Design review of a minibinder against a PrcB family protein

The binder covers a patch on a protease complex subunit of the PrcB family from Thermoactinomycetaceae. Most of the patch is an extended loop rich in proline, valine and tyrosine, with a neighbouring loop and some helical surface at its edges. Every structure and outcome here is computed, and none rests on a binding measurement.

Target sequence: MSSQRQRSFEPKFRIISLKEQKKLPLSVTEWVHERKTVRGVSEYRRNKYSYLMISLGSRPNPGYRLELVKVETGRKETAVFVEEKFPLPGRMYPQVVVYPYLLAEVRGPVQVCLIRPDQSVVPFS

Starting binder, 63 residues: MEEMVKMLMELLRENEEVELPDGGKLFIEDGKYIVEVKGKKFTFTKEEMKEFLKKVVKKQMQQ

Backbone model:
Amino acid sequence: MSSQRQRSFEPKFRIISLKEQKKLPLSVTEWVHERKTVRGVSEYRRNKYSYLMISLGSRPNPGYRLELVKVETGRKETAVFVEEKFPLPGRMYPQVVVYPYLLAEVRGPVQVCLIRPDQSVVPFS
Amino acid sequence: MEEMVKMLMELLRENEEVELPDGGKLFIEDGKYIVEVKGKKFTFTKEEMKEFLKKVVKKQMQQ
């Protein structure tokens, strides 16, 4: 019952599903297609919100994945925690290039953090 | 292997472009399966794409 904290009910951070991504304007989808190949955090600014992409860049097989772990919203900024998952030892994967990414709609400042395998947290880069 | 082909088909369904090591690109466009090689597009049915991917995976397993 915490929805009363947001008068507009517009979240500061919302993952955009692949289904919703198909309905985005062409300019955004072209930006996603181009920028997903470069590891990092990219932002496509709109008037009241931005599209935020978190990308691993190119990976040599589909065993590499990017997962959202948690989102912590505060007054000044939103902290987004992601984790890179690696191919399982001993499992065979097809040799294809993949571009793992997450796309989100954001309002306000965002910091993206990477949770490393040893559970340490660093800025995503 | 059937598991790797299933994984590739699921990648395509998620609207991800799949790039082969030789630069060939696989994707879904307007509900059809596309293989693009050197700028040429070849349109496949779902079953034709599965058969193509079986050959790709088989070659990779032989290396």

At the start, the binder's first helix lays M4, M7, L8 and L11 over target residues P62, M92, Y93, P94 and V96, while its E3 forms a salt bridge with target R91. In the binder's first strand, V18 meets target V96 and E19 pairs backbone to backbone with target V97. Binder N15 reaches target K22, and binder P21 and Q60 both meet target Q95. Each mutant is made from, and compared with, the best design so far, called the working design.

If M61L is built into the binder, the target is predicted to find it much the same partner. M61, near the end of the second helix, has no steady contact, and leucine only grazes target M92. So marginal a touch seems to add little, and the edit is set aside.

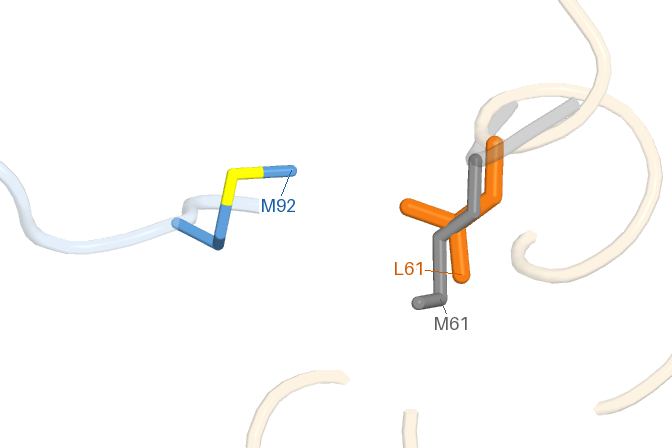
M61L beside target M92, with the old side chain in gray, the new one in orange and the target in blue. Dashes in these pictures mark polar contacts in a single prediction; only those that persist from model to model count as bonds in the text.

The L8F and E19D mutant performs worse in the prediction than the working design. F8 still rests against target P94 and V96. The shorter D19 keeps the hydrogen bonds to target V97 and Y99 but no longer packs against V97. Binder M7 also loses target P62, although binder E16 gains a salt bridge with target K22. Either the bulkier ring or the shorter acid could be responsible, and neither is kept.

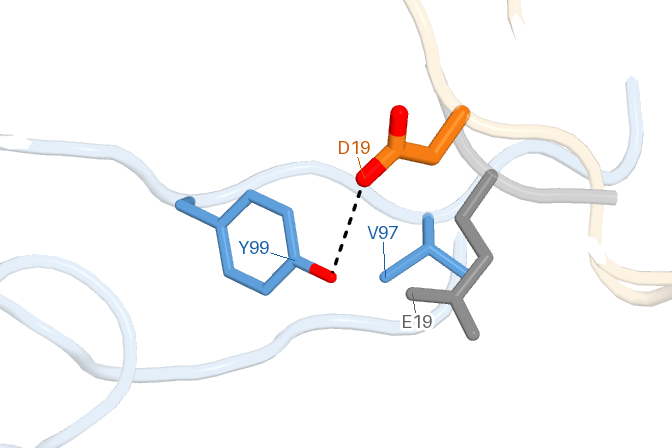
E19D with target V97 and Y99.

Together, E3M and Q60E are predicted to reduce binding sharply. The mutant cannot be placed reliably on the target, so its contacts are unknown. Methionine cannot form E3's salt bridge with target R91. Glutamate lacks the amide hydrogens with which Q60 probably bonds to the backbone of target Q95. Either loss could matter, and both edits are discarded.

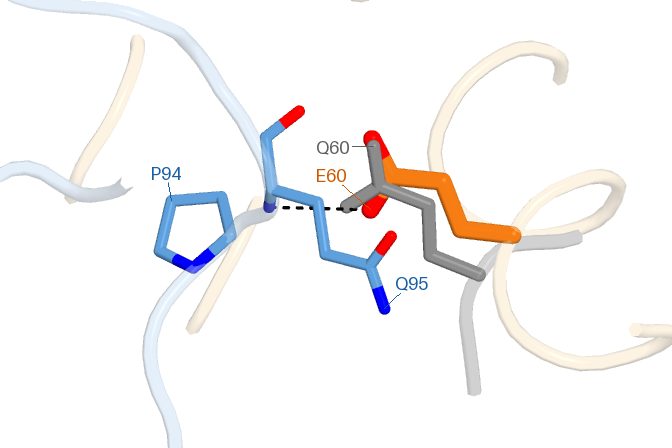
Q60E with target P94 and Q95.

Under E17A, the interface is expected to become neither stronger nor weaker. Loop residue E17 only brushes target H33 and K36, and alanine gives up those touches, while binder E16 picks up a hydrogen bond to H33. In this arrangement the glutamate appears dispensable. The working design stays as it is.

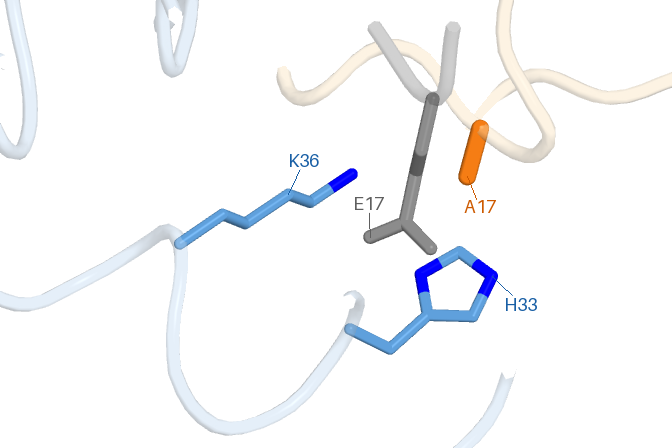
E17A with target H33 and K36.

Versus the working design, the mutant carrying N15G, P21L and E36D is probably the stronger binder. Loop residue 15 goes from leaning on target K22 to skimming L18 and K22. L21 lies against target Q95 as the proline did, and position 36, in the third strand, stays clear of the target. The notable gain is a salt bridge between binder E17 and target K36. Adding a glycine and removing a proline may let the loops settle differently, but no single edit can be credited. All three are carried forward.

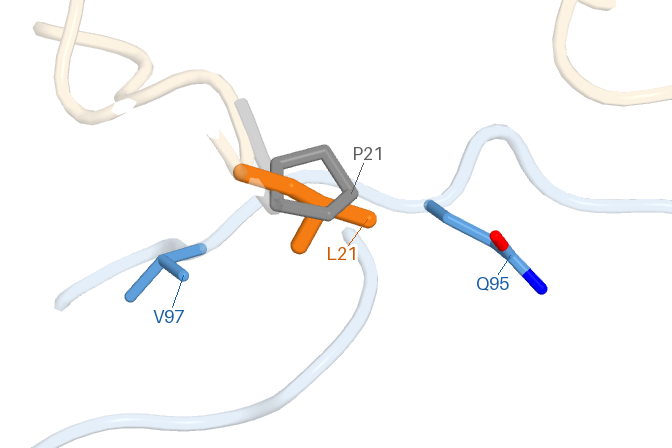
P21L with target Q95 and V97.

For M7A with Q60P, the forecast is a far looser binder, with no dependable placement on the target. Alanine is too short to fill the space M7 occupies against target P62, Y93 and P94. Proline cannot offer Q60's hydrogen bond to target Q95, and it tends to disrupt a helix. Each is a plausible cause, and the pair is dropped.

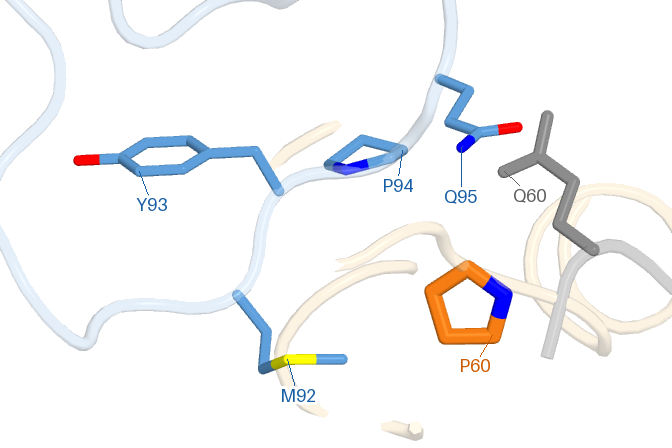
Q60P, laid onto the earlier design's pose, with target M92, Y93, P94 and Q95.

If E16Q and M61L are introduced together, the target is predicted to find the binder a tighter partner. Loop residue 16 loses its charge and eases away from target L18, and L61 again grazes target M92. The contacts do not explain the gain. M61L made little difference alone, which hints that a neutral residue beside the hydrophobic L18 helps, but that comparison used an earlier background. Both edits join the working design.

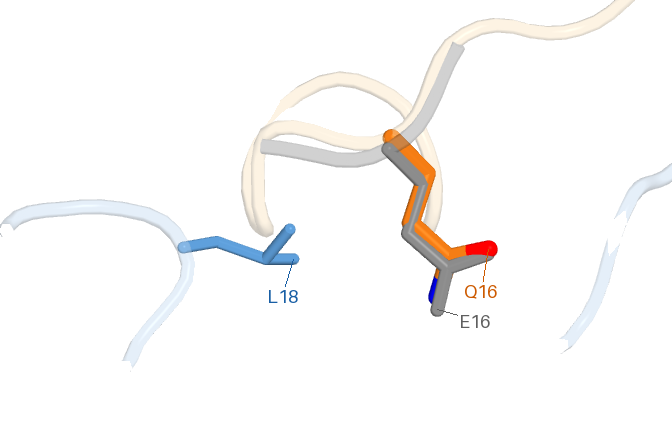
E16Q with target L18.

The E47K mutant is computed to perform on par with the working design. Position 47, in the second helix, makes no steady target contact as either glutamate or lysine. Reversing a charge away from the interface seems to matter little, and E47 remains.

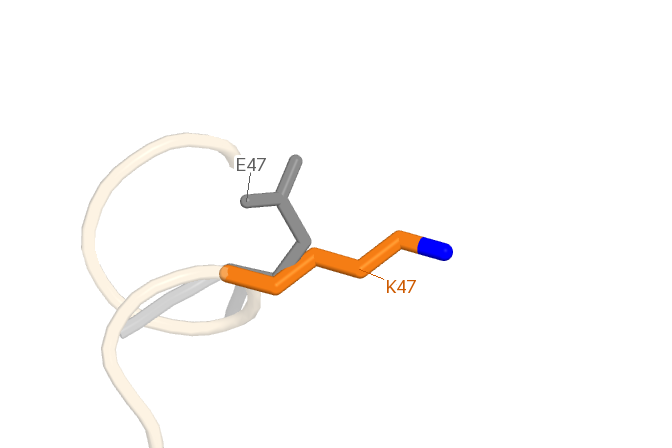
E47K, with no target residue close enough to be drawn.

In this binder, L8F with L21F greatly reduces predicted binding. F8 keeps the leucine's partners, target P94 and V96. F21 spreads beyond target Q95 to reach P60, V96 and V97, so touching more of the target is no guarantee of a better design. The rings may crowd the loop from either side, although their effects cannot be separated. Both leucines stay.

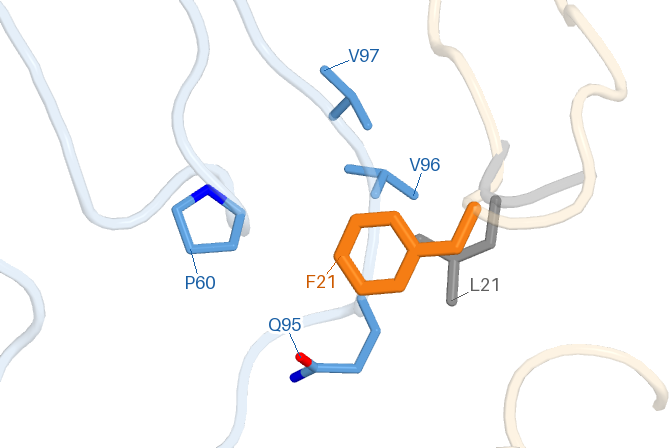
L21F with target P60, Q95, V96 and V97.

Under R13N and V18I, the modelled interface is about as strong as before. Position 13, in the first helix, has no steady contact with either side chain. I18 sits against target V96 just as valine does, which suggests that this strand position accepts a slightly larger branched residue without profiting from it. Neither edit is adopted.

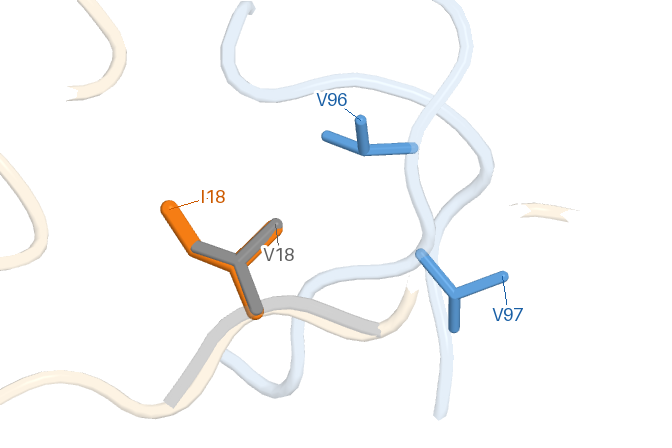
V18I with target V96 and V97.

Versus the working design, the E17L, L21H and L61K mutant is probably much the weaker binder. L17 trades the salt bridge with target K36 for a nonpolar contact with Y99. The more polar H21 keeps only a faint hold on target Q95, and K61 loses the light touch on target M92. All three positions give something up, so the cost cannot be assigned to one, and the set is rejected.

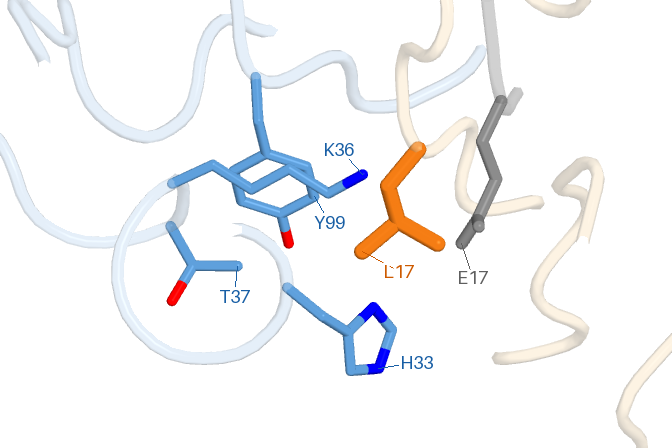
E17L with target H33, K36, T37 and Y99.

For E10D, the forecast is a binder roughly level with the working design. Position 10 belongs to the first helix but, unlike its neighbour L11, makes no steady contact with the target. The shorter acid makes none either, and E10 is retained.

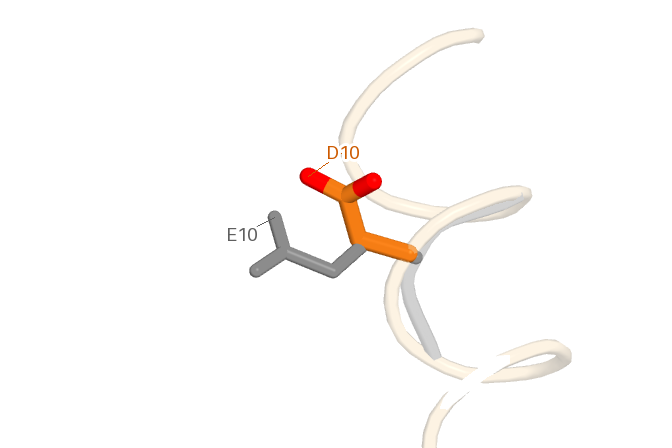
E10D, with no target residue close enough to be drawn.

If E17A, V18I and Q60V are combined, the target is expected to find the binder a far looser partner. No trustworthy bound arrangement emerges. V18I was tolerated earlier, as was E17A, but that was before E17 had a salt bridge with target K36 to lose. Valine at 60 is short, branched and poorly suited to a helix, so it may fail to reach target Q95. Suspicion falls on positions 17 and 60, and nothing is carried forward.

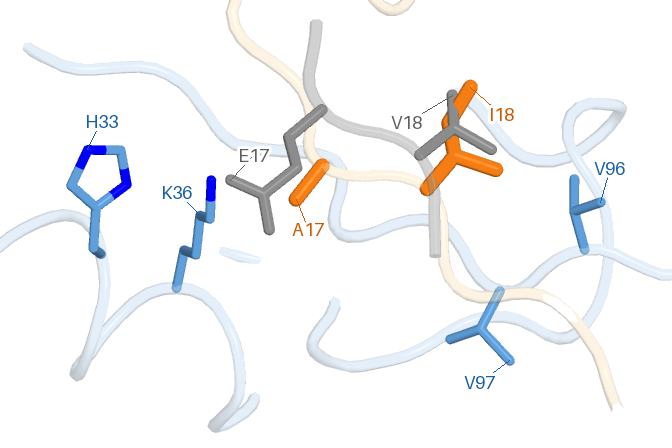
E17A and V18I with target H33, K36, V96 and V97.

The L8W mutant performs far worse in the prediction than the working design, and how it would sit on the target is unclear. L8 fits against target P94 and V96, and this edit is made alone, so the loss belongs to position 8. The likely reason is too little room for a large, rigid ring, which also fits the poorer results of the mutants containing F8. Leucine stays.

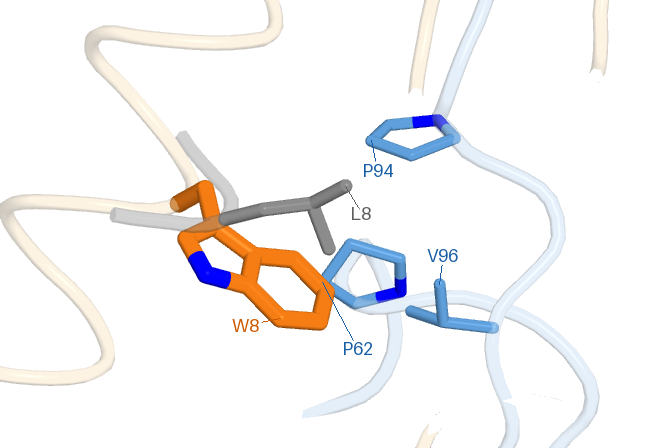
L8W with target P62, P94 and V96.

Combining L8F with Q60R is predicted to cut binding severely, again leaving no reliable pose to inspect. A ring once more replaces the leucine facing target P94 and V96, while a long, charged side chain replaces the glutamine against target Q95. Phenylalanine at 8 has allowed a bound pose before, so arginine may add to the damage, though that is unproven. Neither is kept.

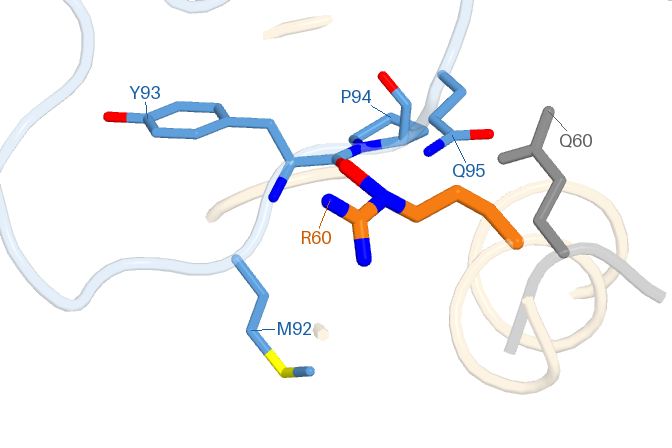
Q60R with target M92, Y93, P94 and Q95.

Under G15M and E19D, the interface is expected to weaken. M15 makes fuller contact with target L18 than glycine does. D19 preserves the hydrogen bonds to target V97 and Y99 and here also packs against V97. Elsewhere binder L21 gains target V96, and binder L11 loses target P62. These contacts give no clear account of the decline. Both mutants containing D19 fare worse, but each has a second edit, and G15 and E19 remain.

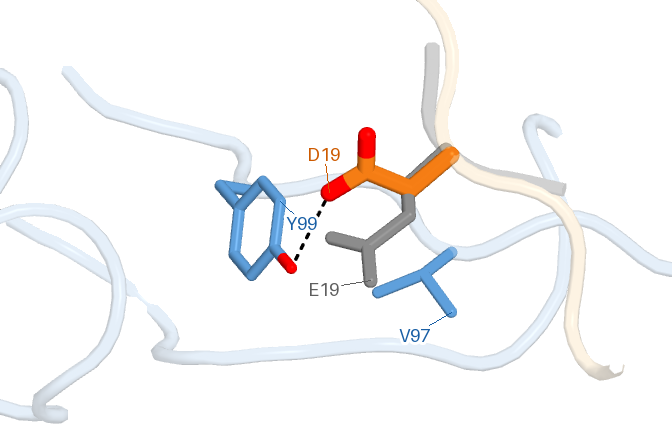
E19D with target V97 and Y99.

Versus the working design, the Q60G mutant is probably the weaker binder. Q60 both lies against target Q95 and hydrogen-bonds to its backbone, whereas glycine is left with only a trace of contact. A new contact between binder E19 and target Y99 does not make up for it. This lone edit suggests that a side chain at 60 is useful, whether for packing, hydrogen bonding or steadying the helix. It is not adopted.

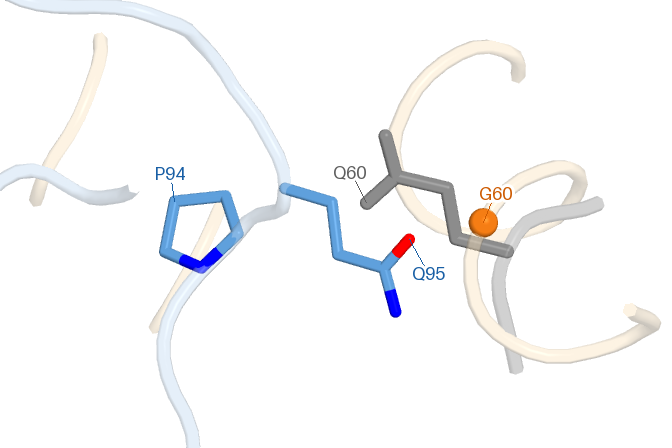
Q60G with target P94 and Q95.

For L11V, the forecast is a tighter binder than the working design. The leucine, in the first helix, presses against target P62, and the smaller valine only skims it. Meanwhile binder I28 gains a hydrogen bond to target K22 that involves the backbone. Trimming the side chain may let the binder settle more comfortably, even though the local contact shrinks. V11 is carried forward.

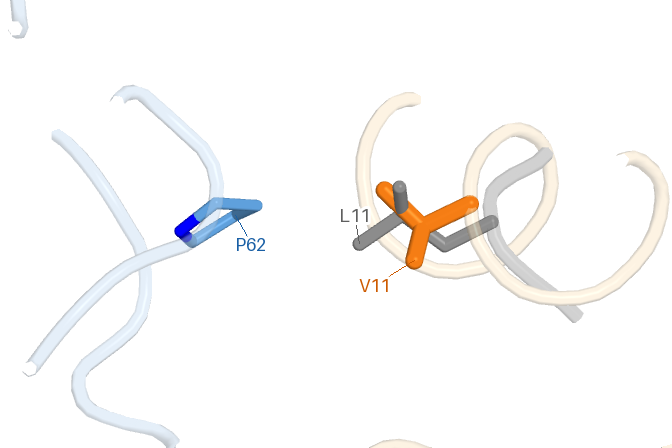
L11V with target P62.

If Q16W and Q60M are engineered into the binder, the target is predicted to find it a tighter partner. Where Q16 only brushes target L18, tryptophan lies against both L18 and Y101, a nonpolar and aromatic surface that suits its ring. M60 gives up the hydrogen bond to target Q95 but packs against both P94 and Q95. That bond is therefore not indispensable, and a long, flexible, uncharged side chain seems able to serve instead. The gain cannot be divided between the edits, and both are kept.

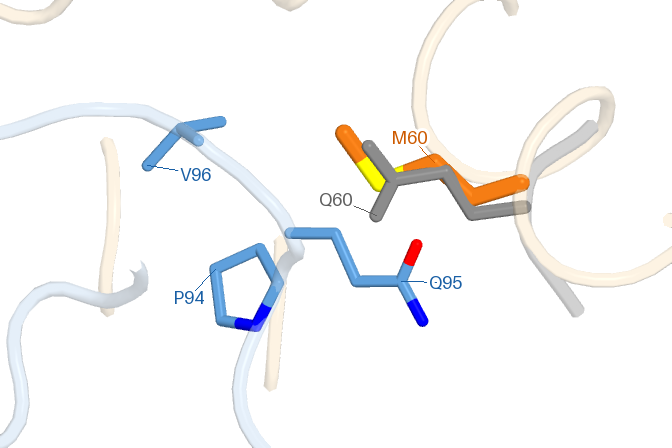
Q60M with target P94, Q95 and V96.

This last mutant is the best design overall. It differs from the start by L11V, N15G, E16W, P21L, E36D, Q60M and M61L, is predicted to bind far better, and has a confidently modelled interface.

Final binder: MEEMVKMLMEVLREGWEVELLDGGKLFIEDGKYIVDVKGKKFTFTKEEMKEFLKKVVKKMLQQ

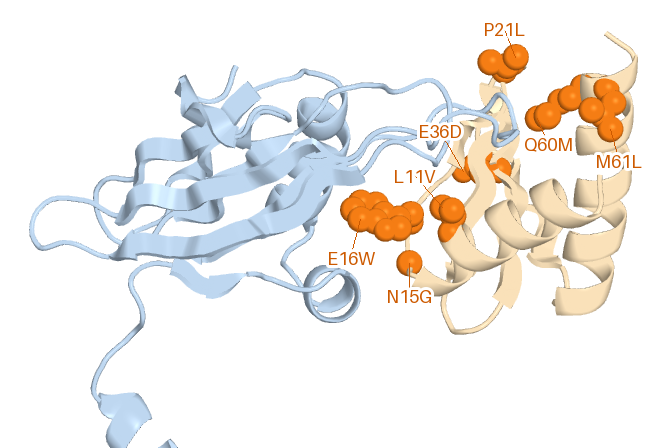
The whole final complex, with the target in pale blue, the binder in pale orange and the side chains that differ from the start as orange spheres.

The predictions favor a binder that covers the target loop from R91 to Y99 with closely fitted nonpolar side chains. Binder M4 and M7 cover the surface around target Y93 and P94, although neither is tested alone. Position 8 does best as leucine against target P94 and V96, position 11 prefers valine to leucine, and position 18 takes valine or isoleucine. Around target Q95, the favored designs have leucine at 21 and a long, uncharged residue at 60, either glutamine or methionine. At the edge of the site, the best design pairs glycine at 15 with tryptophan at 16, which covers target L18 and Y101.

The favored designs also keep their polar anchors: binder E3 with target R91, binder E17 with target K36, and binder E19 with the backbone of target V97 and with Y99. Binder positions 10, 13 and 47 tolerate the edits tried but offer no predicted gain. The predictions argue most directly against tryptophan at 8 and glycine at 60. With less certainty, since these edits only appear in combinations, they also disfavor phenylalanine at 8, phenylalanine or histidine at 21, aspartate at 19, and a charged residue, proline or valine at 60.